# Binding a helical patch on an SCP-2 family protein

A phenylalanine on a short helix marks this site on an SCP-2 sterol transfer family protein from Oscillospiraceae. Around it lie isoleucine and leucine side chains, bordered by polar groups.

Target sequence: MTFQEVFEEIKSMFLKADVSEIKEHLAFQFNMTGEGAGTFYAEIKDGKVIVEPYSYNDRDVQFTCSADTLLKIAKGKMNPITAFTFGKLKIDGALEKALVLQKMI

Starting binder, a 94-residue minibinder: NLFLQKIQTKNFLKFLKKLPKVKSVKEFKKARKNYRKEQLKLVKEIKTPEKREQYKELAAESFFAVDVLYKRFKKNGGKDPWLKKKKKKKKKKQ

In silico complex, binder last:
Amino acid sequence: MTFQEVFEEIKSMFLKADVSEIKEHLAFQFNMTGEGAGTFYAEIKDGKVIVEPYSYNDRDVQFTCSADTLLKIAKGKMNPITAFTFGKLKIDGALEKALVLQKMI
Amino acid sequence: NLFLQKIQTKNFLKFLKKLPKVKSVKEFKKARKNYRKEQLKLVKEIKTPEKREQYKELAAESFFAVDVLYKRFKKNGGKDPWLKKKKKKKKKKQ
Repeated sequence: MTFQEVFEEIKSMFLKADVSEIKEHLAFQFNMTGEGAGTFYAEIKDGKVIVEPYSYNDRDVQFTCSADTLLKIAKGKMNPITAFTFGKLKIDGALEKALVLQKMI
Repeated sequence: NLFLQKIQTKNFLKFLKKLPKVKSVKEFKKARKNYRKEQLKLVKEIKTPEKREQYKELAAESFFAVDVLYKRFKKNGGKDPWLKKKKKKKKKKQ
């Protein structure tokens, strides 16, 4: 899959999430590697999700993994805790905020 | 099984939220011990045998994840960059 194909699929999943209870402004950057590599961000602001194919310099957390790994996590086919444990998912930044993404999958 | 994974993640998140206040290896060990106790208690409270075994496996996986964090915490002299908030830049996107 190309970057754009992977990005559009993940964006459609993230935009379906109900984050209305989240009052905090959160920004997450995703650095995808391998086939379909590229960078995008997901932002939670005013209870809404924003996903754009750009970097976010003032992000709270950034994630680094293959596009295949990210797709599997987003589809519920891979446990993100397992991916983190075995090094398939790298997490940098405010680690305690990283698992808010559970609400987006 | 996605439902049980969300419960695992929620409980692991509660543990992660405590880590910024952890100031020593001794405090980390105590937080880890309490996390393990809480998860094993939840396993015992699950009445369906199949779901109980499934959650037991998920809890064990999270114990390994906590051990990864512990080893890094120790290697970093009882401090881990993950446990501090990222230094903030007030630039949004360029």

All structures were computed, and every effect reported rests on a model's rating of the interface, not on measurement.

At the start, the binder's helix 1 lay along target Asn79, Ile81, Leu95 and Leu99, while its helix 3 covered target Thr82 and Phe84. A binder loop placed Trp82 against target Leu95. Each round altered the incumbent, the best design up to that point, and was judged against it.

## Round 1: L16R + K92R

L16R + K92R produced a large predicted loss, and the starting design stayed. Binder Leu16, in helix 1, had rested against target Leu95, Glu96 and Leu99, whereas Lys92, in a strand, only grazed target Asn57. The variant could not be placed reliably. A charge introduced between leucines seemed the likelier cause, although the changes were not tested separately.

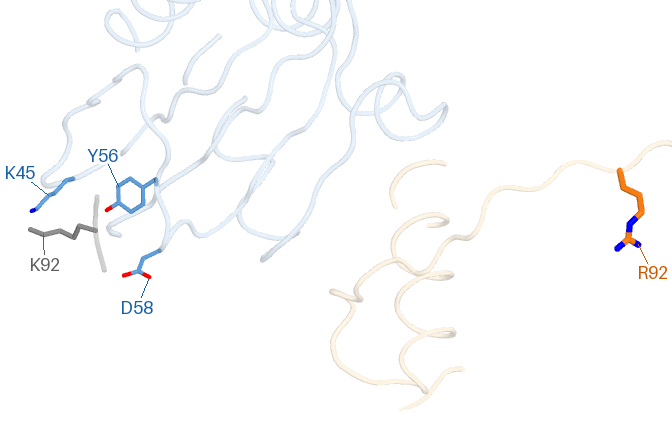
K92R near target Lys45, Tyr56 and Asp58, with the variant laid onto the earlier pose, the old side chain gray, the new one orange and target residues blue. In every panel, a dashed line is a polar contact in that particular model; some don't hold up in repeat predictions, and the text doesn't count them.

## Round 2: T9Q + F64R + L83K

T9Q + F64R + L83K was predicted to be beneficial and became the incumbent. In helix 1, Thr9 had touched target Gln102; the longer Gln9 hydrogen-bonded to target Asn79 and lay against Pro80 and Ile81. Position 64 in helix 3 and position 83 in the loop remained marginal. Binder Trp82 also gained a backbone hydrogen bond to target Gly93. Pairing of the glutamine and asparagine amides offered a plausible, unproven explanation.

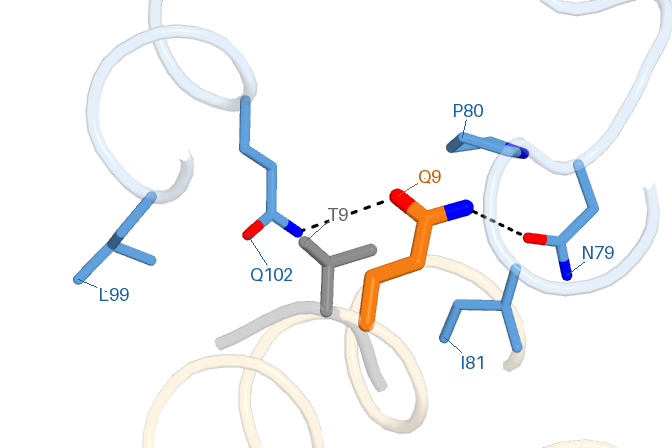
T9Q with target Asn79, Pro80, Ile81, Leu99 and Gln102.

## Round 3: K23E + E61I + W82F

K23E + E61I + W82F gave a predicted gain, and all three were carried forward. Binder loop position 23 stayed clear of the target. In helix 3, Ile61 took over from glutamate against target Thr82, whose methyl group may suit a nonpolar partner. Binder Phe82 kept the contact with target Leu95 but lost the backbone bond to Gly93. The contacts alone did not explain the gain.

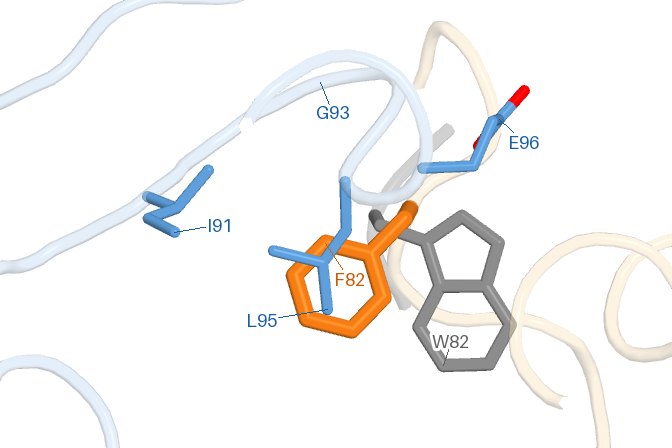
W82F with target Ile91, Gly93, Leu95 and Glu96.

## Round 4: Q9Y + A65G + R72N

Q9Y + A65G + R72N was predicted to be deleterious and was set aside. Binder Tyr9 met target Pro80, Ile81 and Gln102 but gave up the hydrogen bond to Asn79. In helix 3, Gly65 lacked the methyl that had touched target Phe84. Binder Arg72, in the same helix, had bonded to the backbone of target Ile91 and formed a salt bridge with Asp92; the shorter asparagine did neither. Any of these could have contributed.

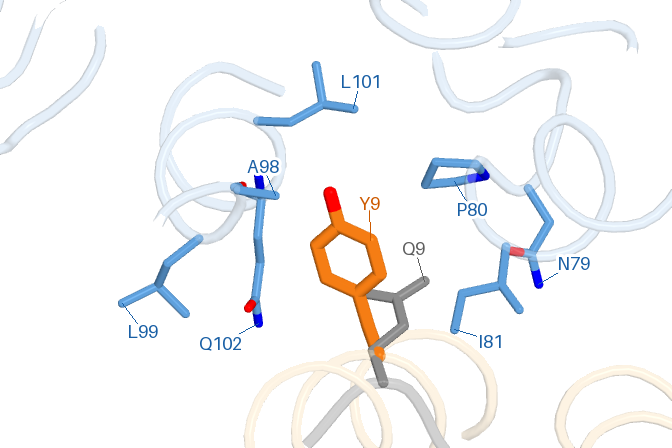
Q9Y with target residues including Asn79, Pro80, Ile81 and Gln102.

## Round 5: L16Q + F82P

A large predicted loss followed L16Q + F82P, and neither was kept. Binder Gln16 and Pro82 both relinquished firm contact with target Leu95. The binder shifted, its Lys91 finding target Tyr41 and Glu43 while its Arg72 lost the salt bridge. Together with round 1, this suggested that position 16 was poorly suited to polar groups, though proline may also have distorted the loop.

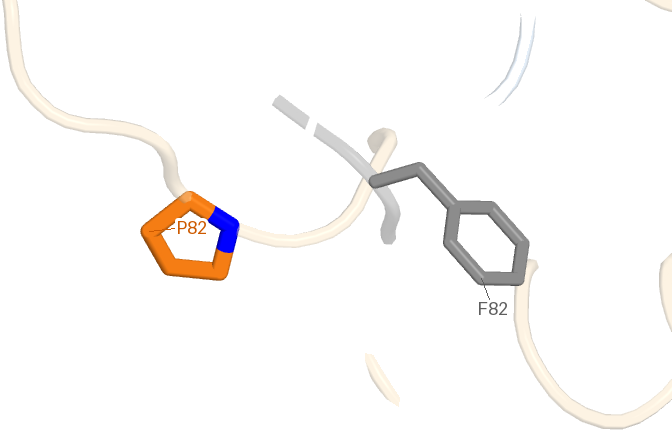
F82P with the old binder laid onto the new pose and no target residue near enough to draw.

## Round 6: Q8N + Q9W + L69M

Q8N + Q9W + L69M was predicted to be strongly deleterious and was discarded. Binder Gln8, in helix 1, had hydrogen-bonded to target Asn79 and leaned on Ile81; asparagine, a methylene shorter, scarcely reached either. Binder Trp9 spread over nonpolar surface without bonding to target Asn79. The pose moved, and helix 3 residues Ala65, Val68 and Met69 no longer held target Phe84. Both helices had thus lost anchoring contacts.

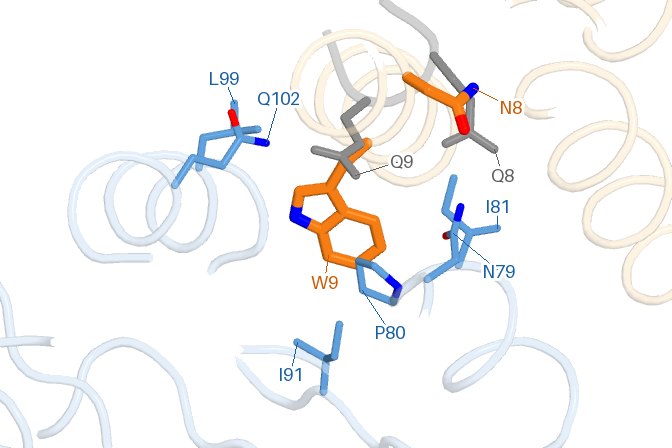
Q9W and Q8N with target residues including Asn79, Pro80, Ile81 and Ile91.

## Round 7: F82Y + K86Q

F82Y + K86Q was predicted to be neutral, leaving the incumbent in place. Binder Tyr82 retained target Leu95 and added Gly93, while loop position 86 stayed off the interface. The salt bridge from binder Arg72 to target Asp92 disappeared without evident cost, suggesting that it was dispensable.

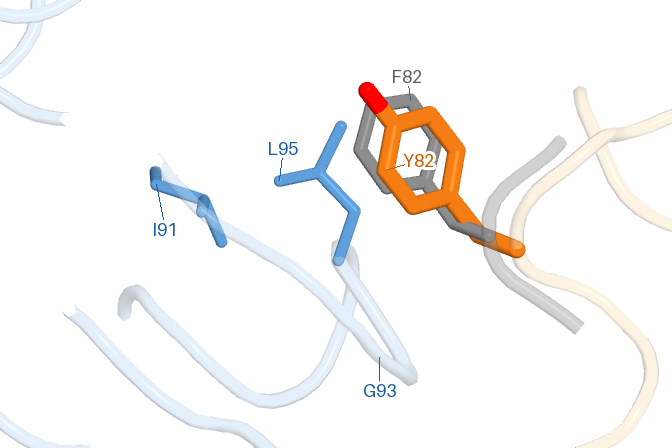
F82Y with target Ile91, Gly93 and Leu95.

## Round 8: F12Y + I61F + R72Q

F12Y + I61F + R72Q brought a large predicted loss and was dropped. No dependable binding arrangement emerged. In the incumbent, Phe12 of helix 1 had touched target Ile81, Ile61 had met target Thr82, and Arg72 had reached target Ile91 and Asp92. An added hydroxyl, a bulkier ring and a missing guanidinium group were all possible causes.

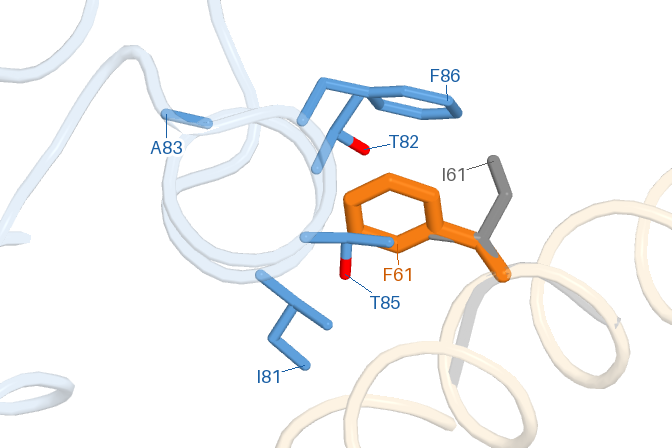
I61F near target Ile81, Thr82, Thr85 and Phe86, with the variant laid onto the earlier pose.

## Round 9: Q9M + R72Y

Q9M + R72Y was predicted to be markedly deleterious, so the incumbent stood. Binder Met9 lay against target Pro80, Ile81 and Gln102 but had no amide to offer Asn79. Binder Tyr72 made no lasting contact. As in round 4, extra nonpolar contact apparently failed to compensate for the lost polar bonds.

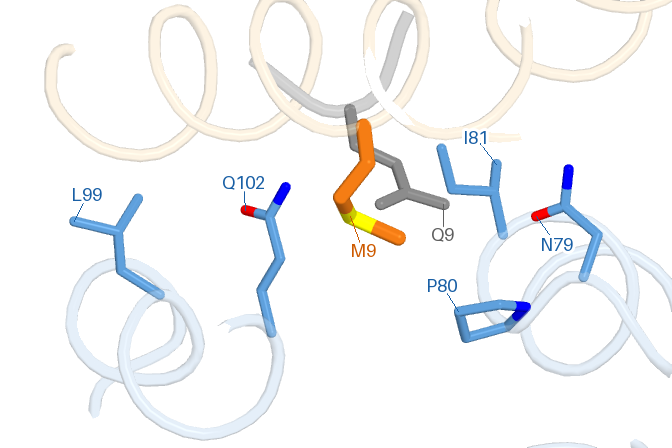
Q9M with target Asn79, Pro80, Ile81, Leu99 and Gln102.

## Round 10: Q8W + Q9Y + L16W

For Q8W + Q9Y + L16W the predicted loss was large, and nothing was retained. The variant's position on the target was uncertain. Large rings had replaced the binder glutamines at target Asn79 and the leucine at target Leu95, probably crowding the contact face of helix 1.

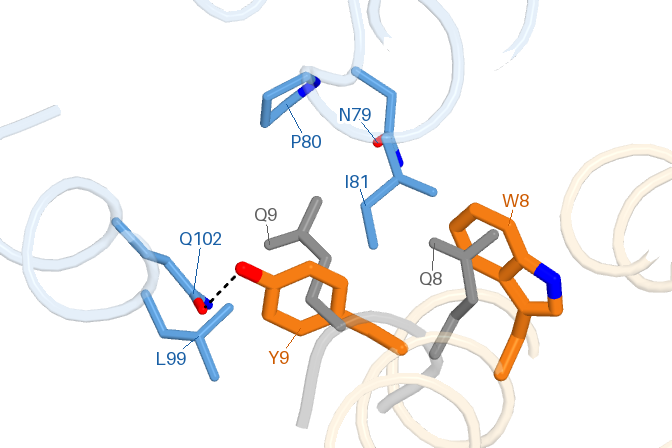
Q9Y and Q8W with target Asn79, Pro80, Ile81, Leu99 and Gln102.

## Round 11: L13A + K17R

L13A + K17R yielded a predicted gain and a new incumbent. In helix 1, Ala13 still touched target Leu99 despite its smaller size. One turn along, Lys17 had only brushed target Glu96, whereas Arg17 settled against Leu99. Trimming one side chain may have made room for the other, since arginine's long stem can cover a nonpolar group.

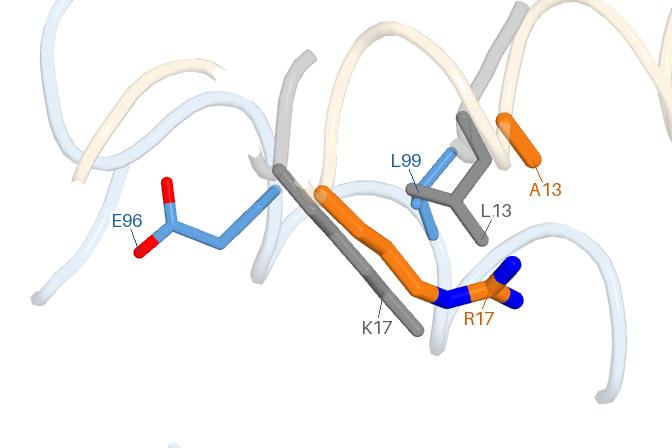
L13A and K17R with target Glu96 and Leu99.

## Round 12: V68I + F82E

V68I + F82E was predicted to be beneficial, and both were adopted. In helix 3, Ile68 kept valine's contact with target Phe84 and extended to Thr85. Binder Glu82 touched target Ala94, where phenylalanine had covered Gly93 and Leu95. Fuller packing by isoleucine may have helped, and position 82 evidently did not require a ring.

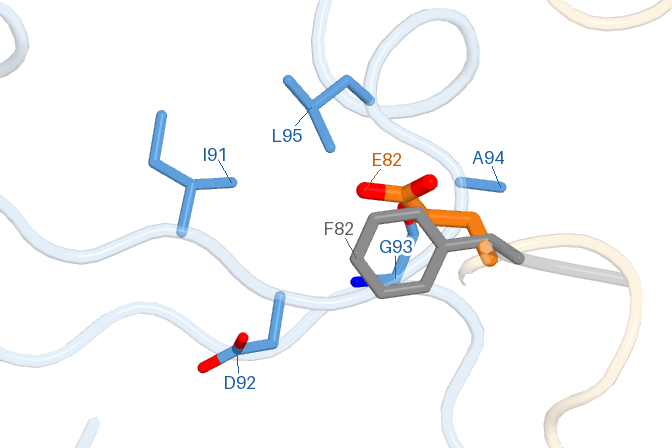
F82E with target Ile91, Asp92, Gly93, Ala94 and Leu95.

## Round 13: Q8K + E82T

The result of Q8K + E82T was a large predicted loss, and the pair was rejected. Binder Lys8 made no bond to target Asn79 and only skimmed Ile81. Its neighbor Gln9 lost the same partners, and binder Leu16 left target Leu95. The binder's new Thr82 stayed against target Ala94 and added Gly93, so the damage appeared to lie mainly along helix 1.

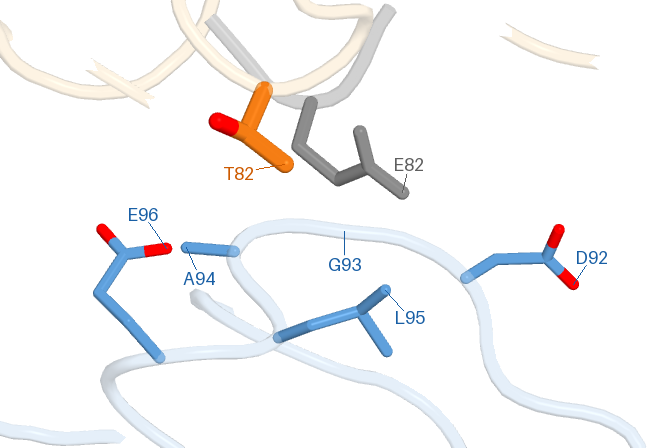
E82T with target Asp92, Gly93, Ala94, Leu95 and Glu96.

## Round 14: A13V + I61N + K90L

A13V + I61N + K90L was predicted to be strongly deleterious and went no further. Binder Val13 preserved the contact with target Leu99, and Leu90 in the loop merely grazed target Asn57. Binder Ile61 had by now nestled against target Thr82, Thr85 and Phe86. Asparagine hydrogen-bonded to the threonines but left Phe86, as did binder Arg64, while binder Gln8 lost target Asn79 and Ile81. The new bonds seemed a poor exchange.

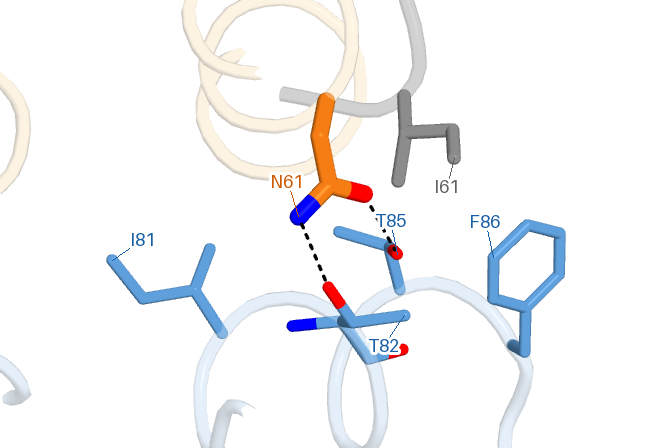
I61N with target Ile81, Thr82, Thr85 and Phe86.

## Round 15: Q8M + Q9I + K89D

Q8M + Q9I + K89D led to a predicted loss and was not kept. Binder Met8 and Ile9 stayed against target Ile81, but their side chains could not hydrogen-bond to Asn79. Binder Gln5 bonded to it instead, perhaps softening the loss. In the loop, Asp89 gave up lysine's faint contact with the acidic target Asp58.

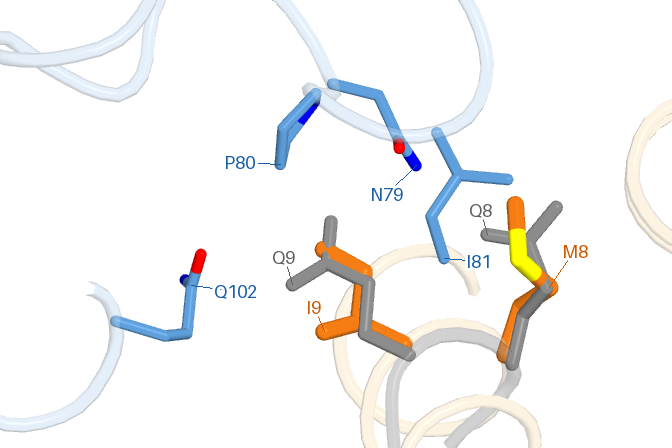
Q9I and Q8M with target Asn79, Pro80, Ile81 and Gln102.

## Round 16: I61E + R64K

I61E + R64K was predicted to be deleterious, and the incumbent was retained. Binder Glu61 hydrogen-bonded to target Thr82, and both it and Lys64 touched target Thr85. Neither reached target Phe86, which isoleucine and arginine had both contacted. As in round 14, uncovering that ring probably cost more than polar bonding returned.

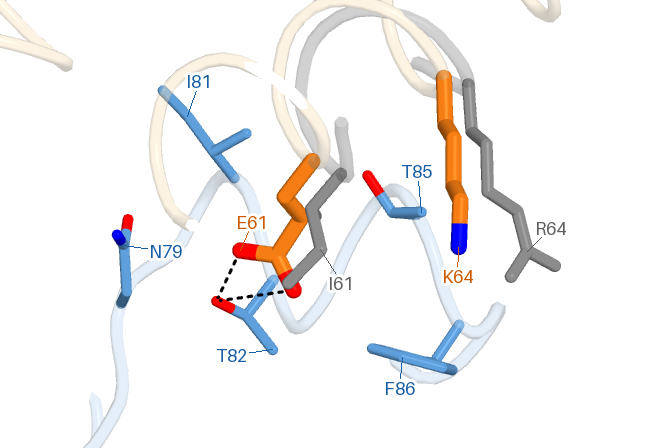
I61E and R64K with target residues including Thr82, Thr85 and Phe86.

## What the predictions favor

The best design was that of round 12, a large predicted gain over the start with a confidently modelled interface. It carried T9Q + L13A + K17R + K23E + E61I + F64R + V68I + W82E + L83K.

Final sequence: NLFLQKIQQKNFAKFLRKLPKVESVKEFKKARKNYRKEQLKLVKEIKTPEKREQYKELAAISFRAVDILYKRFKKNGGKDPEKKKKKKKKKKKQ

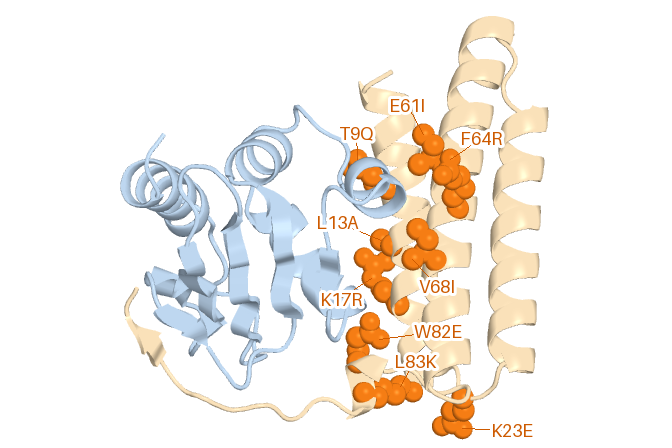
The final complex, with the target pale blue, the binder pale orange and side chains differing from the start as orange spheres.

Because changes always came in groups, preferences at single positions remained inferences. On binder helix 1, the predictions favored glutamines at 8 and 9, able to bond to target Asn79 while lying against Ile81, which binder Phe12 also touched. A small Ala13, a nonpolar Leu16 and a long Arg17 together covered target Leu95 and Leu99.

On helix 3, they favored Ala65, Ile68 and Leu69 around target Phe84, with Ile61 and Arg64 against target Thr85 and Phe86. Binder Arg72 lay against target Phe84 and reached the backbone of Ile91, though its salt bridge appeared optional. Binder loop position 82 accepted aromatic residues or glutamate.

The changes to avoid were those that recurred in predicted losses: replacing glutamine at binder position 8 or 9, putting polar or oversized groups at 16, exchanging isoleucine at 61 for a polar or aromatic residue, and giving up arginine at 72.